# Fitting a nanobody to the helices of a bacterial immunity protein

The surface this nanobody covered was a helical patch on a contact-dependent growth inhibition system immunity protein from Paraburkholderia. It mixed leucines and small residues with charged arginines and glutamates.

Target sequence: MNMIYKNLDEFLGAYFHQDWSEDEPTADRIVNKYLSEWPRGDALLALRELEDLLSKNHDETKLRELLDEMGCYYDPSGDAMTCTSWLSNVREKMATRLLE

Starting nanobody: QVQLQESGGGLVQPGGSLRLSCAASGTVLDSPLLGWYRQAPGKERELVASILLGGYTKYAESVEGRFTISRDNVKNTLYLQMNSLKPEDTAMYYCRDELTESWGQGTQVTVSS

The two are predicted to dock like this:
């Protein structure tokens, strides 16, 4: 559990759990599911935390460690993405969808 | 209770410019998402522009290219620069903190000859 990024931890841990691919066939659909089901205010707090995380310019090793700490079982390399590129795409999707 | 305070409204001629400001009373305006809304007489309040803490912006089609939303995270202030104003921009303008869902009292913008 990550105490600094509590809301991001809840998002990633709950939705990218060990068996996440049984819930939806792709990581992108899991993010859509979170945004459709989770309270908007909490998702906005997770977005703020994600922006902070990305602002730290962590290398890929550190990002993998942080994702593991937050209970994220999704590995972006399986989709030919870095952790940085995947998290940046998640930020953009959240920013667009939370205004809709 | 968070209070938002808009300022900078007024009467201008078509084609003119105004800059609206929004500040939070007694607290830091650090919301992940802030918006400017407007409500013309007899109409529903509508989103004009929004901005994330990190700077990503979105605009209503009717104001794109004429209005610019910005935030100064050091001064903790939200702005709306309104250029090429038209009579149809006449409305009460409100800022909103999307996280707390707090509204300001509004500032009137009137565009008329």

Numbering runs sequentially along each chain, with no antibody scheme. At the start, the binder's CDR1 set P32 against target L44 and R48, and L33 against target L44 and L99. In CDR2, L52 met target L47 and A95, L53 met target R48, and the G54 backbone hydrogen-bonded to target E51. In CDR3, E98 formed a salt bridge with target R40, and the binder's own L99 lay against target G41, L44 and L45.

All structures and outcomes here came from computation, not experiment. In each trial, a script made one swap in the binder that led at that point, the parent.

## Trial 1: L33Y

I'd call L33Y a loser for predicted binding. The CDR1 leucine had rested against target L44 and L99, and with tyrosine the model could not place the binder reliably. A rigid, bulky ring may have been a poor fit between those leucines.

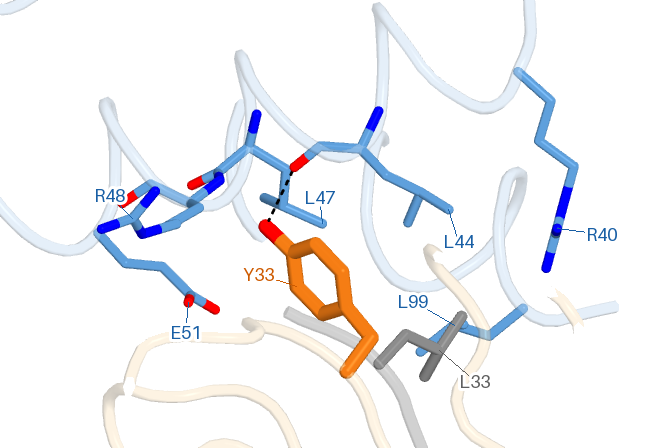
L33Y near target L44 and L99, with the old side chain gray, the new one orange and target residues blue. Only one of the repeated predictions is pictured each time, with dashes for its possible hydrogen bonds; the text goes by what most predictions agree on, which may be fewer bonds.

## Trial 2: L53K

With L53K, the binder was predicted to hold the target less firmly. This CDR2 leucine had leaned on target R48, and lysine left no dependable binding geometry. Arginine's hydrocarbon stem can partner a leucine, whereas its positive tip may have repelled the lysine.

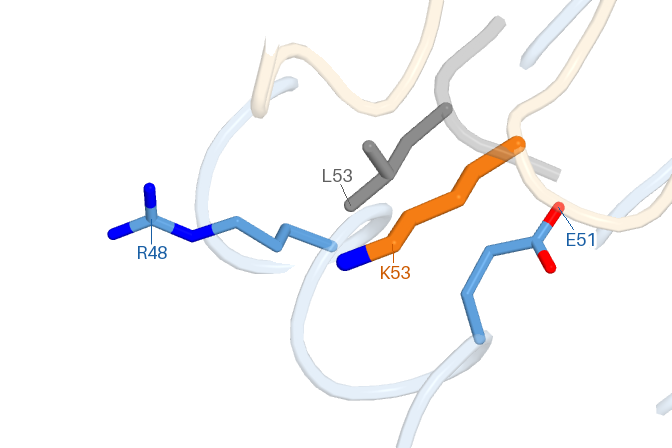
L53K beside target R48 and E51.

## Trial 3: V28I

Given V28I, the model expected improved binding. Neither valine nor isoleucine at this CDR1 position kept steady contact with the target, but the binder's nearby D30 gained a backbone hydrogen bond to target R48. The larger side chain may have helped indirectly by adjusting the loop. This design became the parent.

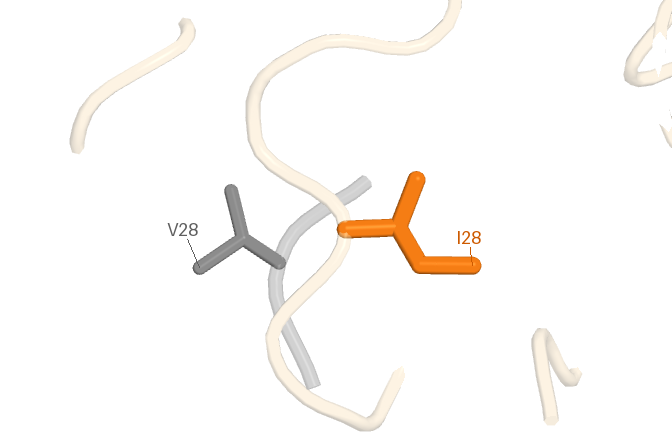
V28I, with no target residue close enough to draw.

## Trial 4: G54E

I'd call G54E about neutral for predicted binding. In the parent, this CDR2 glycine only grazed target E51. Glutamate made a backbone hydrogen bond to E51 and rested against it and target S55, but also brought negative charge close to target D52. Repulsion may have cancelled the added contact, and the parent stayed.

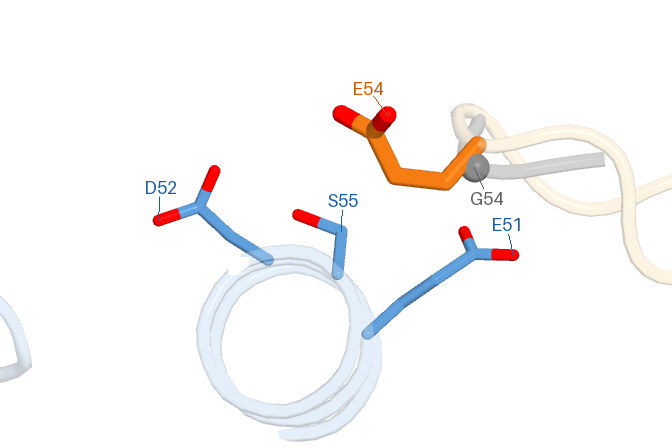
G54E among target E51, D52 and S55.

## Trial 5: L33F

With L33F, the modelled binder held the target far less firmly. Leucine's contacts with target L44 and L99 gave way to an uncertain placement. Phenylalanine lacks tyrosine's hydroxyl yet fared worse still, which suggested that the ring itself was the problem.

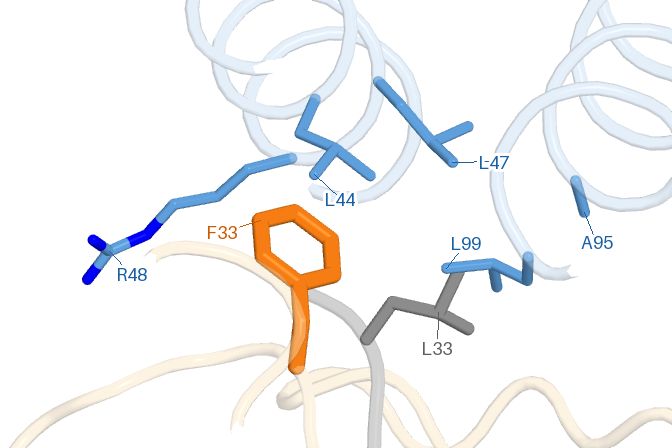
L33F with target L44, L47, R48, A95 and L99.

## Trial 6: L52F

Given L52F, the model expected diminished binding. In the parent, this CDR2 leucine nestled among target L47, E51, R91 and A95. The phenylalanine variant had no trustworthy docked structure, perhaps because a broad, flat ring could not fit that enclosed spot.

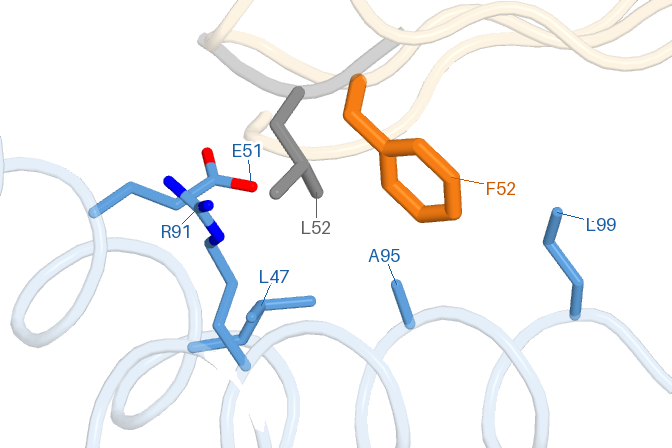
L52F among target L47, E51, R91, A95 and L99.

## Trial 7: L99M

I'd call the binder's L99M roughly a draw for predicted binding. Methionine covered target G41, L44 and L45 as the CDR3 leucine had, and binder S50 picked up a contact with target L99. A flexible, nonpolar chain seemed an adequate substitute, but the swap was not carried forward.

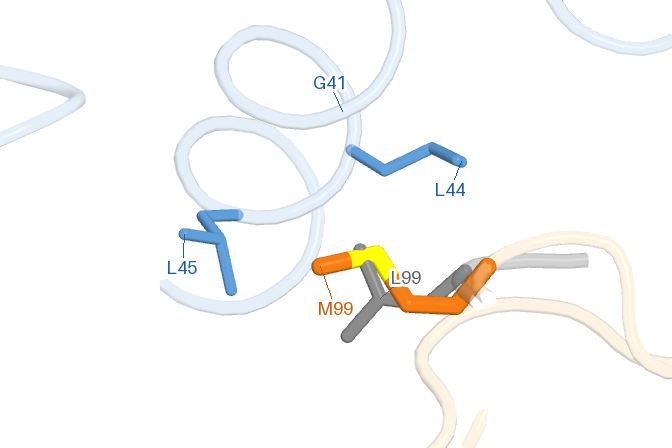
Binder L99M against target G41, L44 and L45.

## Trial 8: R96G

With R96G, the binder's predicted grip was far weaker. This CDR3 arginine had sat near target R40, an apparently unfavorable pairing of like charges, yet removing it left the model unsure where the binder belonged. The contacts did not explain this. Arginine may have supported the loop, or glycine may have made it too floppy.

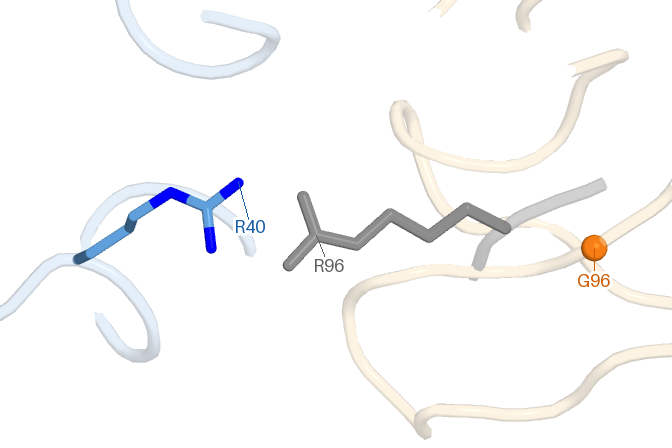
R96G near target R40.

## Trial 9: L33V

Given L33V, the model expected sharply diminished binding. No reliable complex emerged to replace leucine's contacts with target L44 and L99. Valine is also nonpolar, but it is shorter and branches next to the backbone, so it may have lacked the reach.

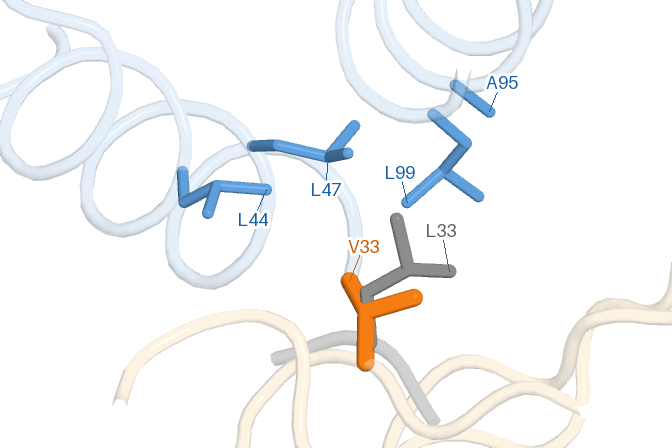
L33V facing target L44, L47, A95 and L99.

## Trial 10: L33T

I'd call L33T a heavy loser for predicted binding, again without a settled placement. Threonine is shaped much like valine and offers a hydroxyl where target L44 and L99 had met hydrocarbon. With both larger and smaller residues losing, this position appeared to need leucine's particular shape.

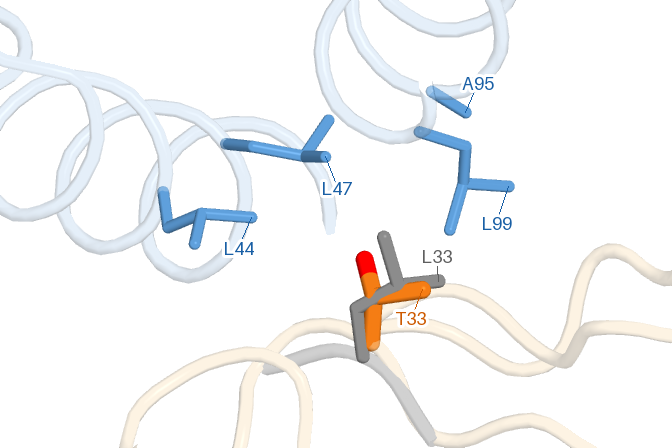
L33T, laid onto the parent's pose, with target L44, L47, A95 and L99.

## Trial 11: G54V

With G54V, the binder was predicted to hold the target about as firmly. Valine pressed against target E51, which glycine had only brushed, and the binder shifted. Binder L52 and K58 gained contact with target L99, and Y56 with target A95. Meanwhile, binder P32 lost target R48, and L52 lost target E51 and R91. The trade looked even, and the parent stayed.

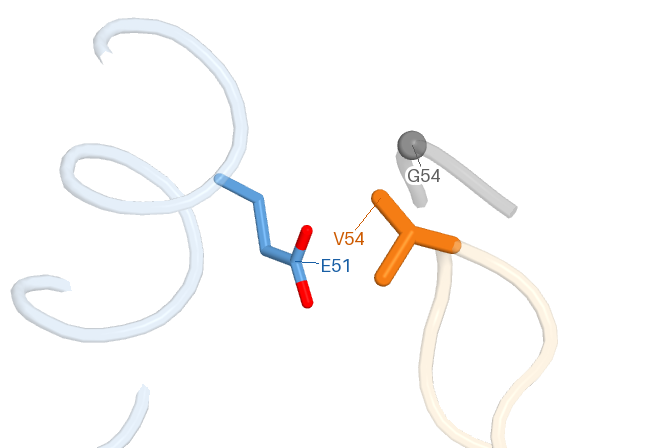
G54V beside target E51.

## Trial 12: L99N

Given the binder's L99N, the model expected much poorer binding. Leucine had covered target G41, L44 and L45, while asparagine yielded no credible arrangement. That nonpolar patch probably offered little to repay a polar amide for giving up water.

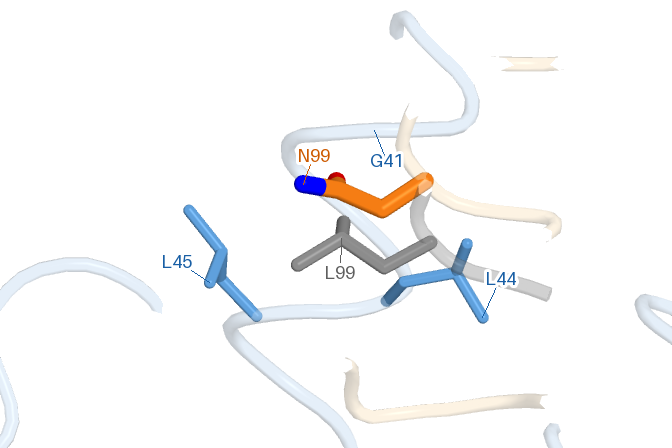
Binder L99N near target G41, L44 and L45.

## Trial 13: L99I

I'd call the binder's L99I a major loser for predicted binding. Isoleucine is as greasy as the leucine that lay on target G41, L44 and L45, yet the model could not dock this variant with confidence. Since methionine was tolerated, branching next to the backbone was a plausible culprit.

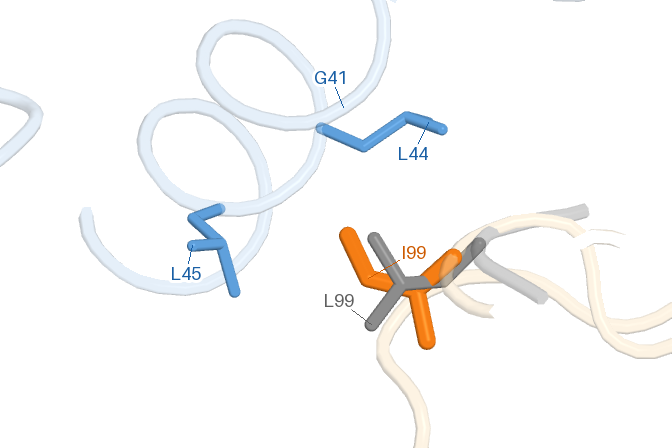
Binder L99I near target G41, L44 and L45.

## Trial 14: G54L

With G54L, the modelled binder held the target more firmly. Where glycine had made only glancing contact, leucine lay against target E51 and hydrogen-bonded to it through the backbone. Binder G55 gained its own backbone hydrogen bond to E51, and binder S50 reached target L99. Leucine perhaps supplied contact without glutamate's charge or valine's shift in position. This design, still carrying V28I, became the parent.

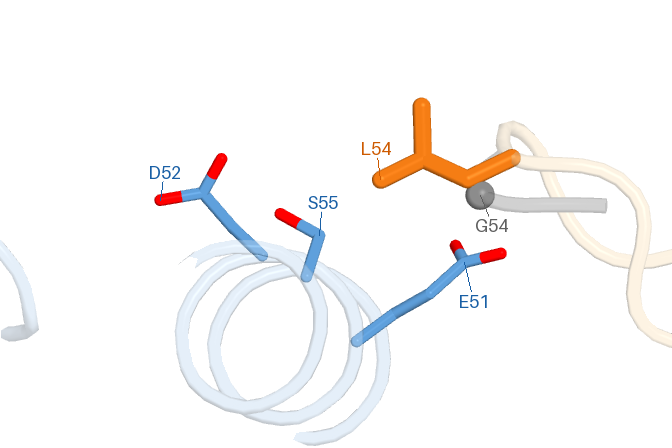
G54L among target E51, D52 and S55.

## Trial 15: G55T

Given G55T, the model expected stronger binding. The CDR2 glycine's backbone hydrogen bond to target E51 disappeared, and threonine made no lasting target contact. The binder shifted, bringing its L52 onto target A95 and L99 and its L53 onto target E51, while binder L33, L47 and S50 all lost target L99. Threonine may have restricted the loop to a better-fitting shape, though the contacts alone did not settle this. The design became the parent.

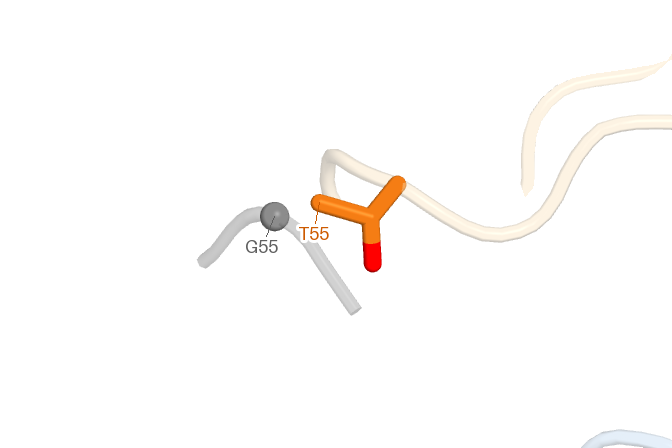
G55T, with no target residue near enough to show.

## Trial 16: L53W

I'd call L53W a big loser for predicted binding. The binder's leucine by now fitted against target L47, R48 and E51, and tryptophan left the complex poorly defined. Its double ring was probably too large. Together with the lysine result, this suggested a site suited to a medium-sized, uncharged side chain.

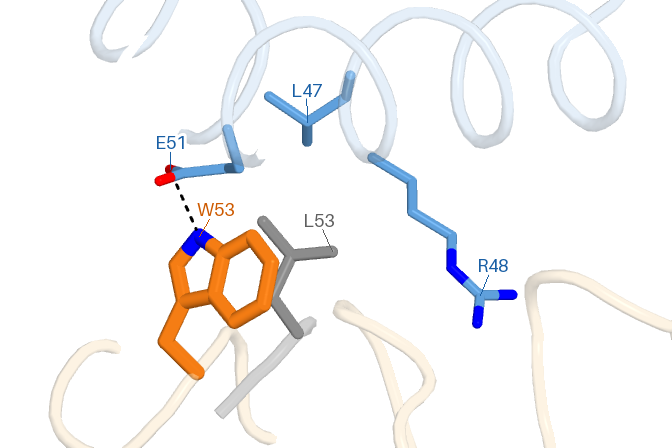
L53W against target L47, R48 and E51.

## What the target wants

The best design came from trial 15 and carried V28I, G54L and G55T. Its predicted binding was far better than the starting nanobody's, and its interface was modelled with confidence.

Final nanobody: QVQLQESGGGLVQPGGSLRLSCAASGTILDSPLLGWYRQAPGKERELVASILLLTYTKYAESVEGRFTISRDNVKNTLYLQMNSLKPEDTAMYYCRDELTESWGQGTQVTVSS

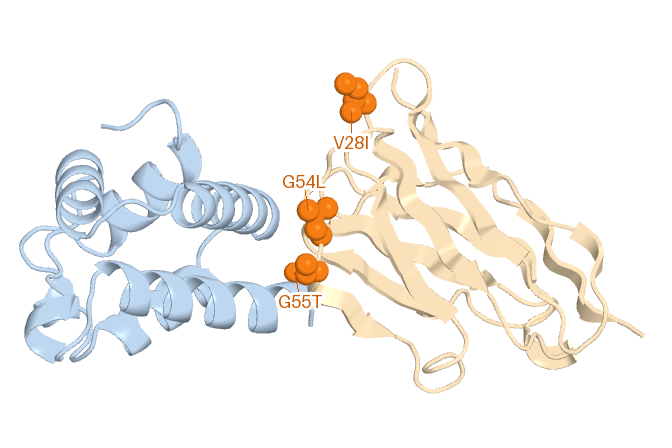
The final complex, with the target pale blue, the binder pale orange and side chains that differ from the start as orange spheres.

The predictions favored an interface built on the binder's leucines: L33 against target L44, L52 against target L47, A95 and L99, L53 against target L47, R48 and E51, and L99 against target G41. Only methionine at binder position 99 matched any of them. Around these, binder P32 touched target L44, K58 touched target L99, and hydrogen bonds joined D30 to target R48 and Y56 to target E92, though none of those binder positions was varied.

The model also favored isoleucine at binder position 28, leucine at 54 and threonine at 55, all probably acting in part through loop shape. It disfavored aromatic rings at 33, 52 and 53, short side chains at 33, lysine at 53, glycine in place of R96, and asparagine or isoleucine at 99. On this surface, the predictions rewarded nonpolar side chains of closely matched size and branching.